Interviewer: The target is an anti-sigma factor from unclassified Gammaproteobacteria: MADKRKKIKERRGQTSKLIDHMLVERHQLLALLLQTSSIKAEKPSDTDLDLLNEFCQVLVDYIAAGHFGLYERIVKKKERRKSVAGTAVQVYPEIDETTQIALSFNEKYDPDNAATDLSQLHEDLSGLGVALTTRIEMEDQLIQQLFDASASVRA

The starting minibinder is: NKEEIEEKIEEWQREFNRLGSRFLELYQEFKQSDGDPELMEEIRELIREASKLFFALIKAIAEAEQ

Here is the predicted structure of the unmutated complex.
């Protein structure tokens, strides 16, 4: 049953698959961010609240995909982790700040906590949008380093 | 001192893997519960723990190079 496509997929390994998944979630998250930015905060419809809830769930999933997909891969392979770890130390303080912003947003707009008060929603989405842009730039640096380190086959 | 750092790296790597497994369990439970906010709070706390652990890991790895 195995064919060239299966063998190529296996040789690329789980790192490429996890990064591809994260990038798909990134596109979903950014699309939902734009849609959520159109919510009428003063009089939200049921559809608007469903949209905000979906955005909050995808946000957490994206943040977790970073930690348990991308970042886990950075530290897993001893031979390659040393060059990638240097870049990670440089960028992770900013990534961590964006994690805190995203989790605070998710907590604030959790349906059971205070989702009925959307008076600050657009301001919070604007701040989150800036944070996500910063995170994406830092993540892309890590992704590039991870692929460069994987291409090296020296002992 | 470097031997102590390597032991910490191994310990923290095991803990990080455990956090990842726990996240998958919690997120599956959260989806099955139709969005239980207590499960989302556990997920938020777990991500915060993972963030602290990862930063400690990369700092320890960088220190082991010196």
């Amino acid at each position: 049953m195995a064919d060239k496509r299966k063998k190529i997929k296996e040789r690329r390994g789980q790192t490429s698959k996890l990064i591809d998944h994260m990038l798909v979630e990134r596109h979903q998250l950014l699309a939902l961010l734009l849609q959520t930015s159109s919510i009428k905060a003063e009089k939200p419809s049921d559809t608007d609240l469903d949209l905000l809830n979906e955005f909050c769930q995808v946000l957490v999933d994206y943040i977790a995909a970073g930690h348990f997909g991308l970042y886990e891969r950075i530290v897993k392979k001893k031979e390659r982790r040393k060059s990638v770890a240097g870049t990670a130390v440089q960028v992770y303080p900013e990534i961590d700040e964006t994690t805190q912003i995203a989790l605070s947003f998710n907590e604030k707009y959790d349906p059971d906590n205070a989702a009925t008060d959307l008076s600050q929603l657009h301001e919070d989405l604007s701040g989150l949008g800036v944070a996500l842009t910063t995170r994406i730039e830092m993540e892309d640096q890590l992704i590039q380093q991870l692929f460069d380190a994987s291409a090296s086959v020296r002992a | 001192n470097k031997e102590e750092i390597e032991e910490k790296i191994e310990e923290w790597q095991r803990e990080f893997n455990r956090l990842g497994s726990r996240f998958l369990e919690l997120y599956q439970e959260f989806k099955q519960s139709d969005g239980d906010p207590e499960l989302m709070e556990e997920i938020r706390e777990l991500i915060r723990e993972a963030s602290k652990l990862f930063f400690a890991l990369i700092k320890a790895i960088a220190e082991a190079e010196q």

Where do they meet?

Designer: The binder's two helices lie across a mostly helical site. It includes the target's hydrophobic F68, V75, Y92 and L103, with acidic E107 and D110 toward one end and a basic loop at the other. All structures and outcomes here are computed rather than measured.

Interviewer: What happens to binding when the binder carries F to Y at position 54?

Designer: Predicted binding stays about level. The new hydroxyl hydrogen-bonds to the backbone of target Y71, but the ring loses target V75, so gains and losses may cancel. The parent sequence, our best so far, is unchanged.

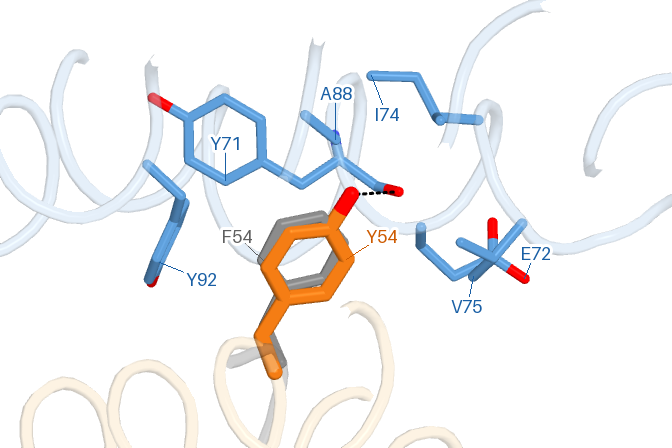
F to Y at position 54, with the old side chain gray, the new one orange, and target residues including Y71, V75 and Y92 blue. Only one of the repeated predictions is pictured each time, with dashes for its possible hydrogen bonds; the text follows the consensus of the predictions, so the two can differ.

Interviewer: How does S to T at position 51 compare with the parent sequence?

Designer: It is predicted to underperform. Serine's side chain hydrogen-bonds to target Y92 and D96, whereas threonine's bonds to target H67. The added methyl may turn the hydroxyl away from better partners.

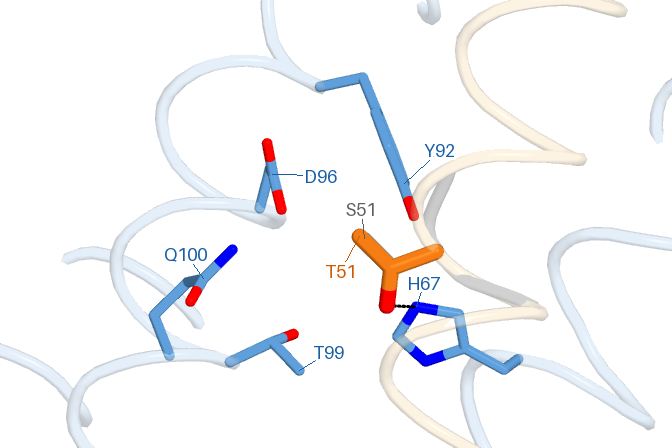
S to T at position 51, beside target H67, Y92 and D96.

Interviewer: What's I to L at position 47 likely to do to binding?

Designer: Enhance it, by prediction. Isoleucine rests against target L103, while leucine also reaches I63, A64 and F68, so its branching seems to fit this hydrophobic patch better. This candidate becomes the parent sequence.

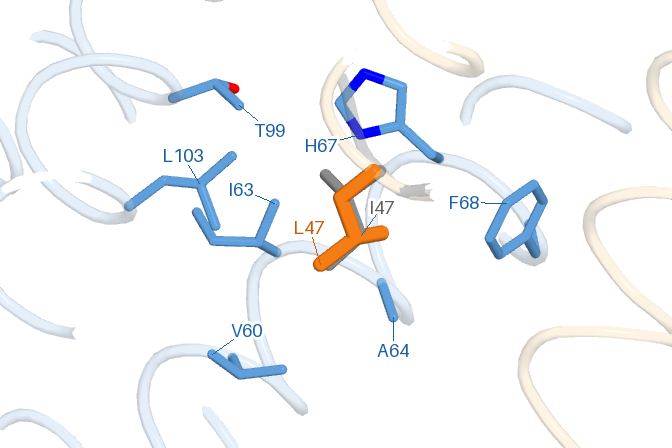
I to L at position 47, among target I63, A64, F68 and L103.

Interviewer: What happens with K to E at position 31, I to V at 58 and I to L at 61?

Designer: Predicted binding deteriorates sharply. Position 31 loses a faint contact with target Q57, the shorter V58 misses target Y92, and L61 gives up target R81 and A85. Thinner packing is a plausible cause, though no edit is isolated.

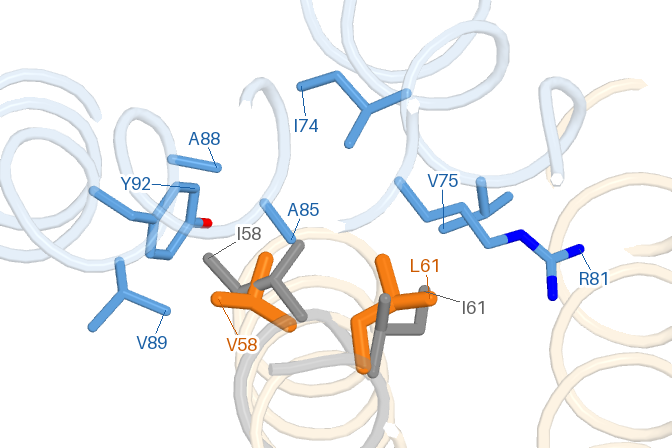
I to V at position 58 and I to L at 61, near target R81, A85 and Y92.

Interviewer: Evaluate R to K at position 44 against the parent sequence.

Designer: It is expected to do far worse. Arginine hydrogen-bonds to target N106 and forms a salt bridge with D110. Lysine turns to target S104 and E107, and the binder shifts. Positive charge alone seems insufficient without arginine's reach and forked tip.

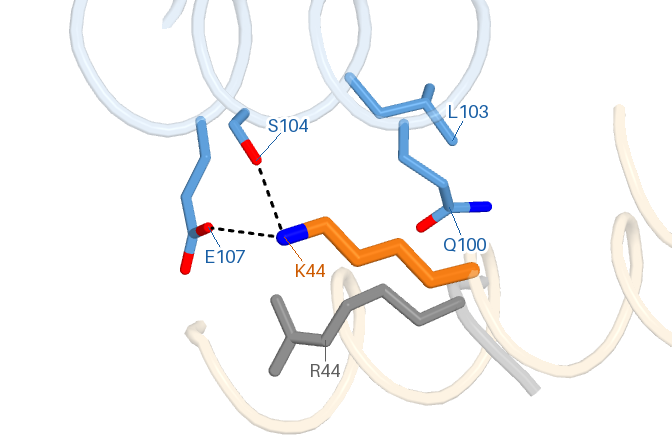
R to K at position 44, near target S104 and E107, with the old binder laid onto the new pose.

Interviewer: What are F to V at position 23 and F to H at 55 likely to do?

Designer: Greatly diminish predicted binding. H55 keeps target Y92 and P93, but V23 loses target F68, as do binder L19 and L46. That suggests a disrupted hydrophobic cluster, although histidine could contribute.

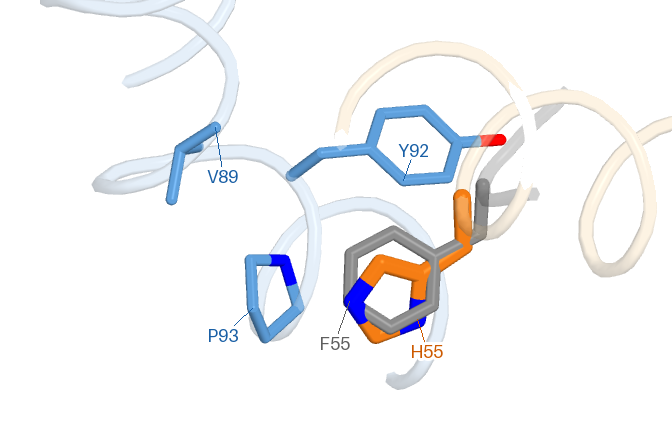
F to H at position 55, beside target Y92 and P93.

Interviewer: What happens with F to L at position 16, F to D at 54 and I to R at 58?

Designer: Modelled binding deteriorates. L16 loses target H67, D54 loses target Y71 and V75, and R58 leaves target A88 and V89. Both charged residues make new hydrogen bonds, which may not repay placing charges on a hydrophobic surface.

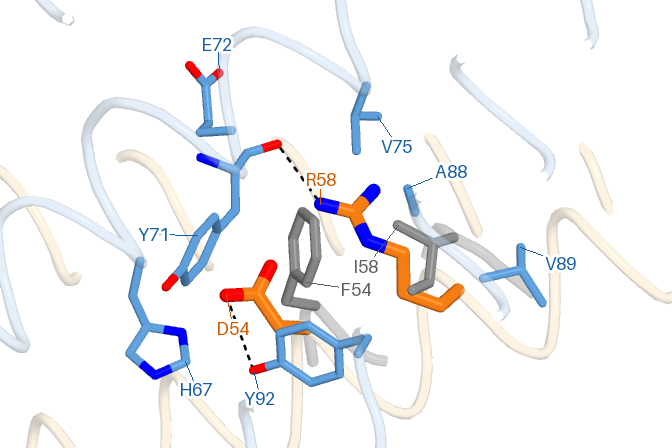
F to D at position 54 and I to R at 58, near target H67, Y71 and Y92.

Interviewer: How does a candidate with F to Y at position 16, L to K at 47 and L to K at 57 compare?

Designer: It is predicted to fall far short, with no reliable placement on the target. The leucines covered hydrophobic residues, including target I63 and V75, where burying lysine could be costly, but the new contacts are unknown.

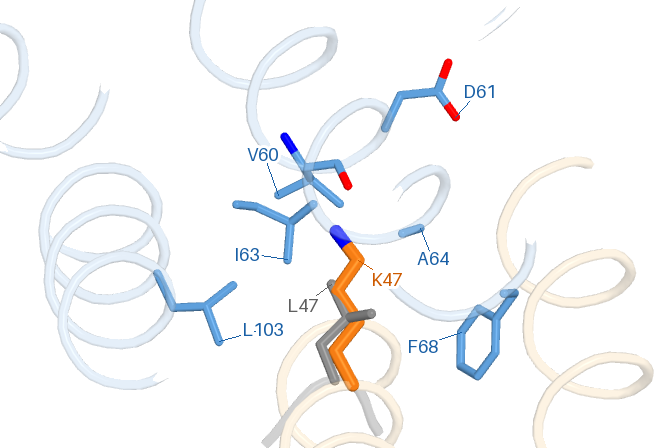
L to K at position 47, laid onto the earlier pose near target I63, F68 and L103.

Interviewer: What should N to H at position 17, M to W at 40 and F to L at 54 do?

Designer: Likely nothing to predicted binding. H17 hydrogen-bonds to target E72, W40 does so to target N106, and L54 keeps phenylalanine's partners. Lost contacts with target A85 and K82 may offset the gains. The parent sequence stays.

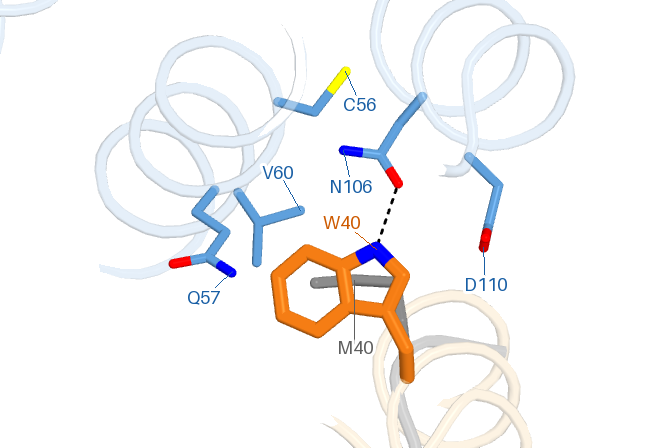
M to W at position 40, beside target Q57, V60 and N106.

Interviewer: What happens with E to D at position 10, R to G at 18 and F to Y at 54?

Designer: Predicted binding improves, and all three carry forward. D10 gains a salt bridge with target K77, while position 18 has no lasting contact either way. Y54 bonds to the backbone of target Y71, this time keeping V75. Tyrosine alone was neutral earlier, so the gain may depend on the other changes.

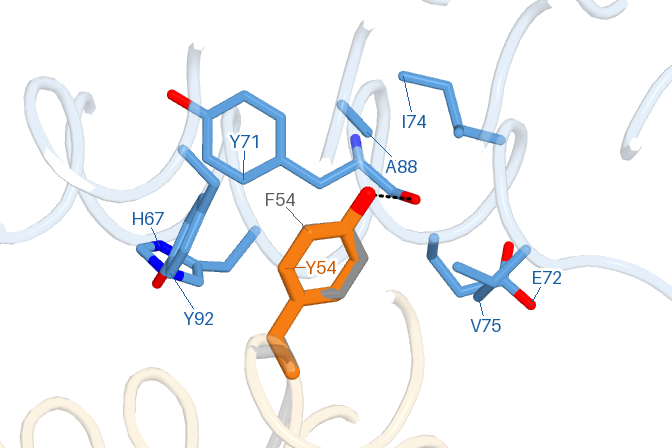
F to Y at position 54, among target Y71, V75 and Y92.

Interviewer: Evaluate L to Q at position 19 with R to E at 48.

Designer: The pair is predicted to underperform by a wide margin. Q19 sets a polar group against target F68. E48 loses arginine's hydrogen bond to target Q100 and brings negative charge near target E107. Either could be responsible.

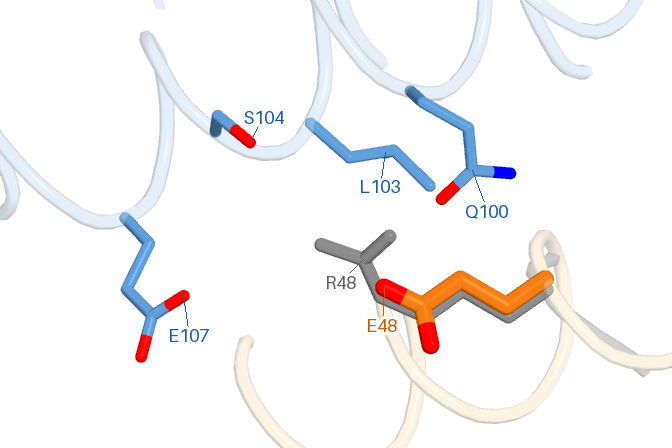
R to E at position 48, near target Q100, L103 and E107.

Interviewer: What are F to I at position 16, L to Y at 47 and F to M at 55 likely to do?

Designer: Severely diminish expected binding, leaving no trustworthy pose. Tyrosine may be too bulky for leucine's place between target A64 and L103, and two aromatic contacts are replaced too, so the cause is uncertain.

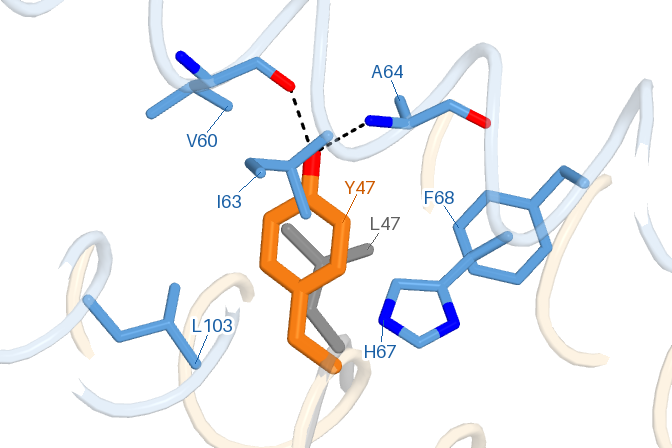
L to Y at position 47, with target I63, A64, F68 and L103.

Interviewer: What happens with Q to Y at position 13 and E to L at 65?

Designer: Computed binding improves, and both join the parent sequence. Y13 keeps target V75, adds K76 and hydrogen-bonds to E72. L65 trades a backbone hydrogen bond to target K82 for packing along R80, R81 and K82, whose long side chains offer nonpolar surface despite their charge. Either edit may supply the gain.

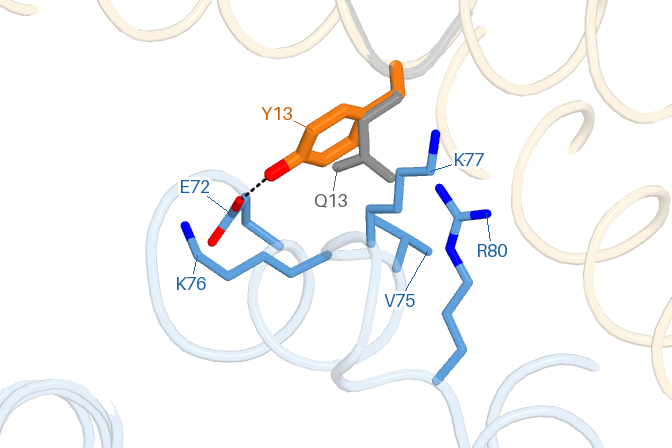
Q to Y at position 13, beside target E72, V75 and K76.

Interviewer: How do E to D at position 6, N to G at 17 and R to Y at 44 compare with that parent sequence?

Designer: They are predicted to do much worse. D6 gains salt bridges with target K78 and R81, but Y44 forfeits arginine's bonds to target N106 and D110. G17 loses a marginal contact and may loosen its helix. The result fits a need for arginine without isolating it.

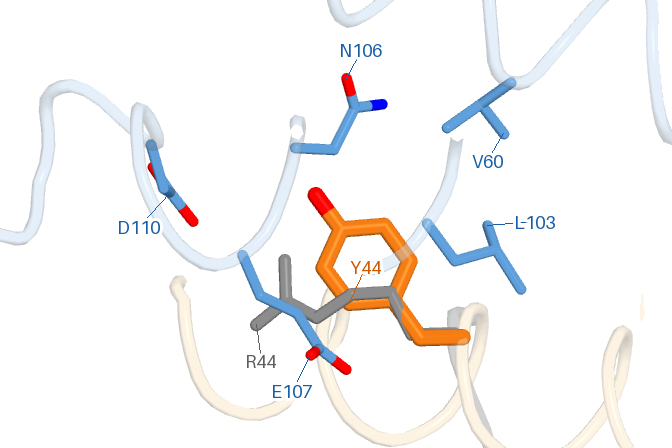
R to Y at position 44, near target N106, E107 and D110.

Interviewer: What should F to M at position 16, M to I at 40 and L to Q at 65 do?

Designer: Weaken predicted binding greatly. M16 only grazes target F68, I40 scarcely reaches target V60, and Q65 just brushes target R81 and K82. Firm packing loosens in three places, and any could matter.

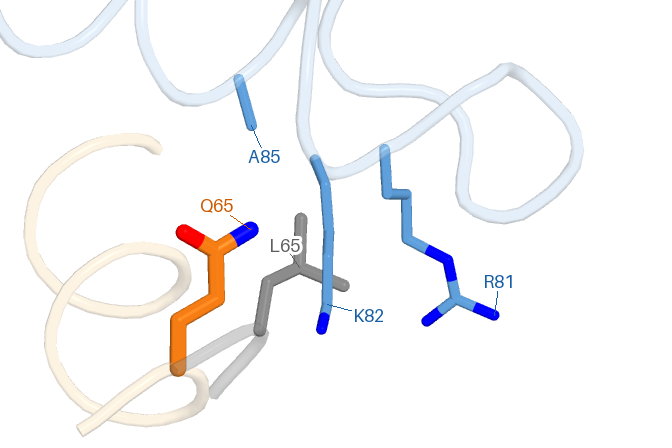
L to Q at position 65, near target R81, K82 and A85, with the old binder laid onto the new pose.

Interviewer: What happens with F to A at position 55?

Designer: Binding is expected to stay level, and the edit is not kept. Alanine retains target Y92 and loses P93, so the ring seems dispensable. That points toward position 23 in the earlier paired loss, though histidine at 55 remains untested alone.

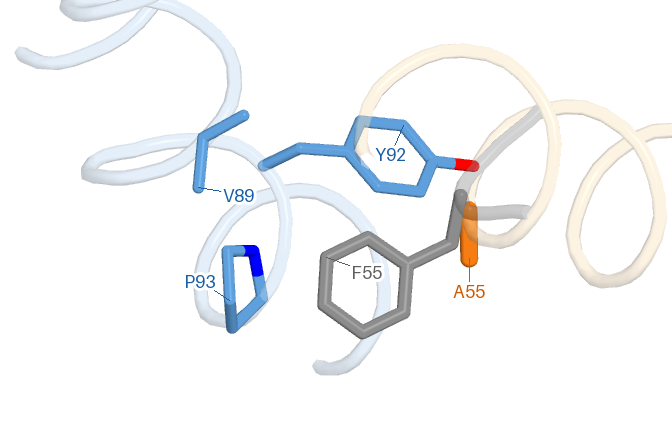
F to A at position 55, beside target Y92 and P93.

Interviewer: Evaluate A to V at position 62.

Designer: It is predicted to match the parent sequence, so alanine stays. Valine keeps target A85 and adds V89, but binder K59 and L65 lose contacts, perhaps an even trade.

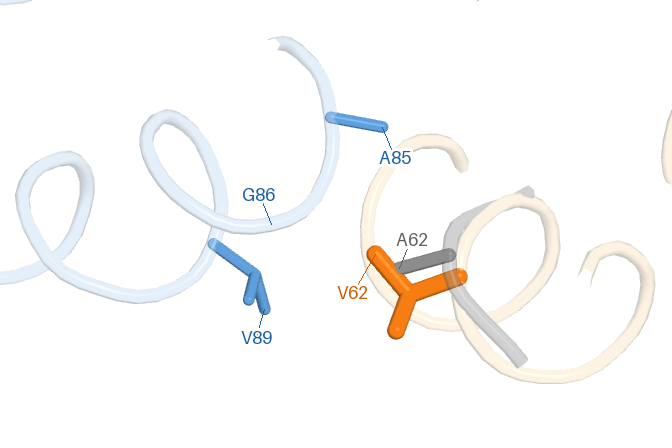
A to V at position 62, near target A85 and V89.

Interviewer: What are Y to P at position 13, L to N at 19 and F to A at 55 likely to do?

Designer: Sharply diminish predicted binding, with no dependable pose to inspect. Since A55 alone is tolerated, suspicion falls on proline disrupting the first helix or polar asparagine replacing leucine against target F68.

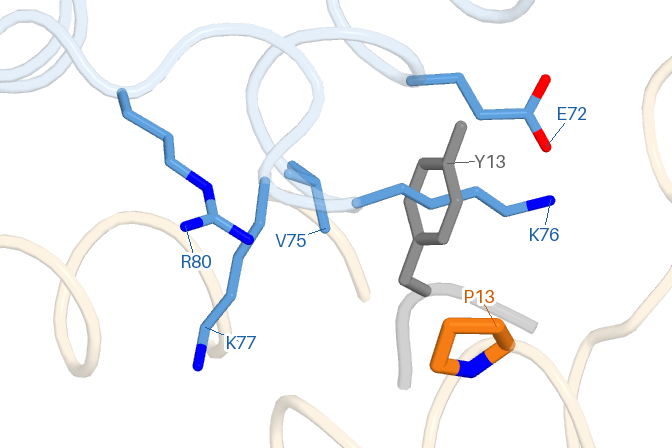
Y to P at position 13, with target E72, V75 and K76.

Interviewer: Which design comes out best overall?

Designer: The one carrying D10, Y13, G18, L47, Y54 and L65, which has a confidently modelled interface and is predicted to far outperform the start: NKEEIEEKIDEWYREFNGLGSRFLELYQEFKQSDGDPELMEEIRELLREASKLYFALIKAIAEALQ

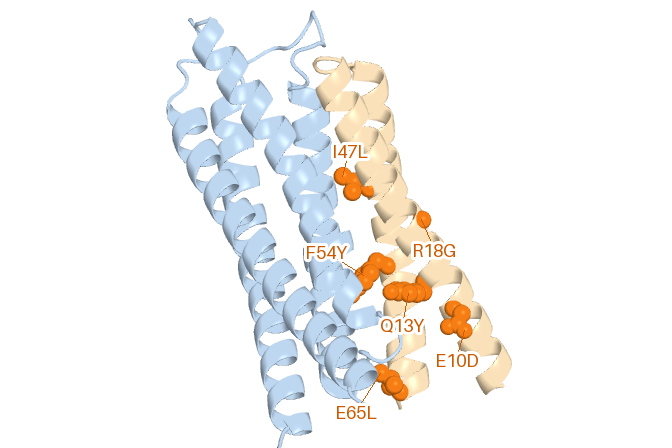
The final complex, with the target pale blue, the binder pale orange and side chains that differ from the start as orange spheres.

Interviewer: What does this target want from a binder?

Designer: The predictions favor a hydrophobic center, with binder F16, L19 and F23 around target F68, and leucine at 47 against target I63, A64 and L103. They also favor precise polar partners: arginine at 44 for target N106 and D110, and serine at 51 for target Y92 and D96. Even close substitutes fare worse at those two positions.

Grouped edits give softer support to binder R48 by target Q100, hydrophobic packing from positions 54, 58 and 61, and D10, Y13 and L65 along the target's basic loop. Position 55 tolerates alanine, and 62 tolerates valine. The predictions argue against putting charge on the hydrophobic face, shrinking the rings around target F68, placing proline within a helix, or assuming that an added contact means a better design.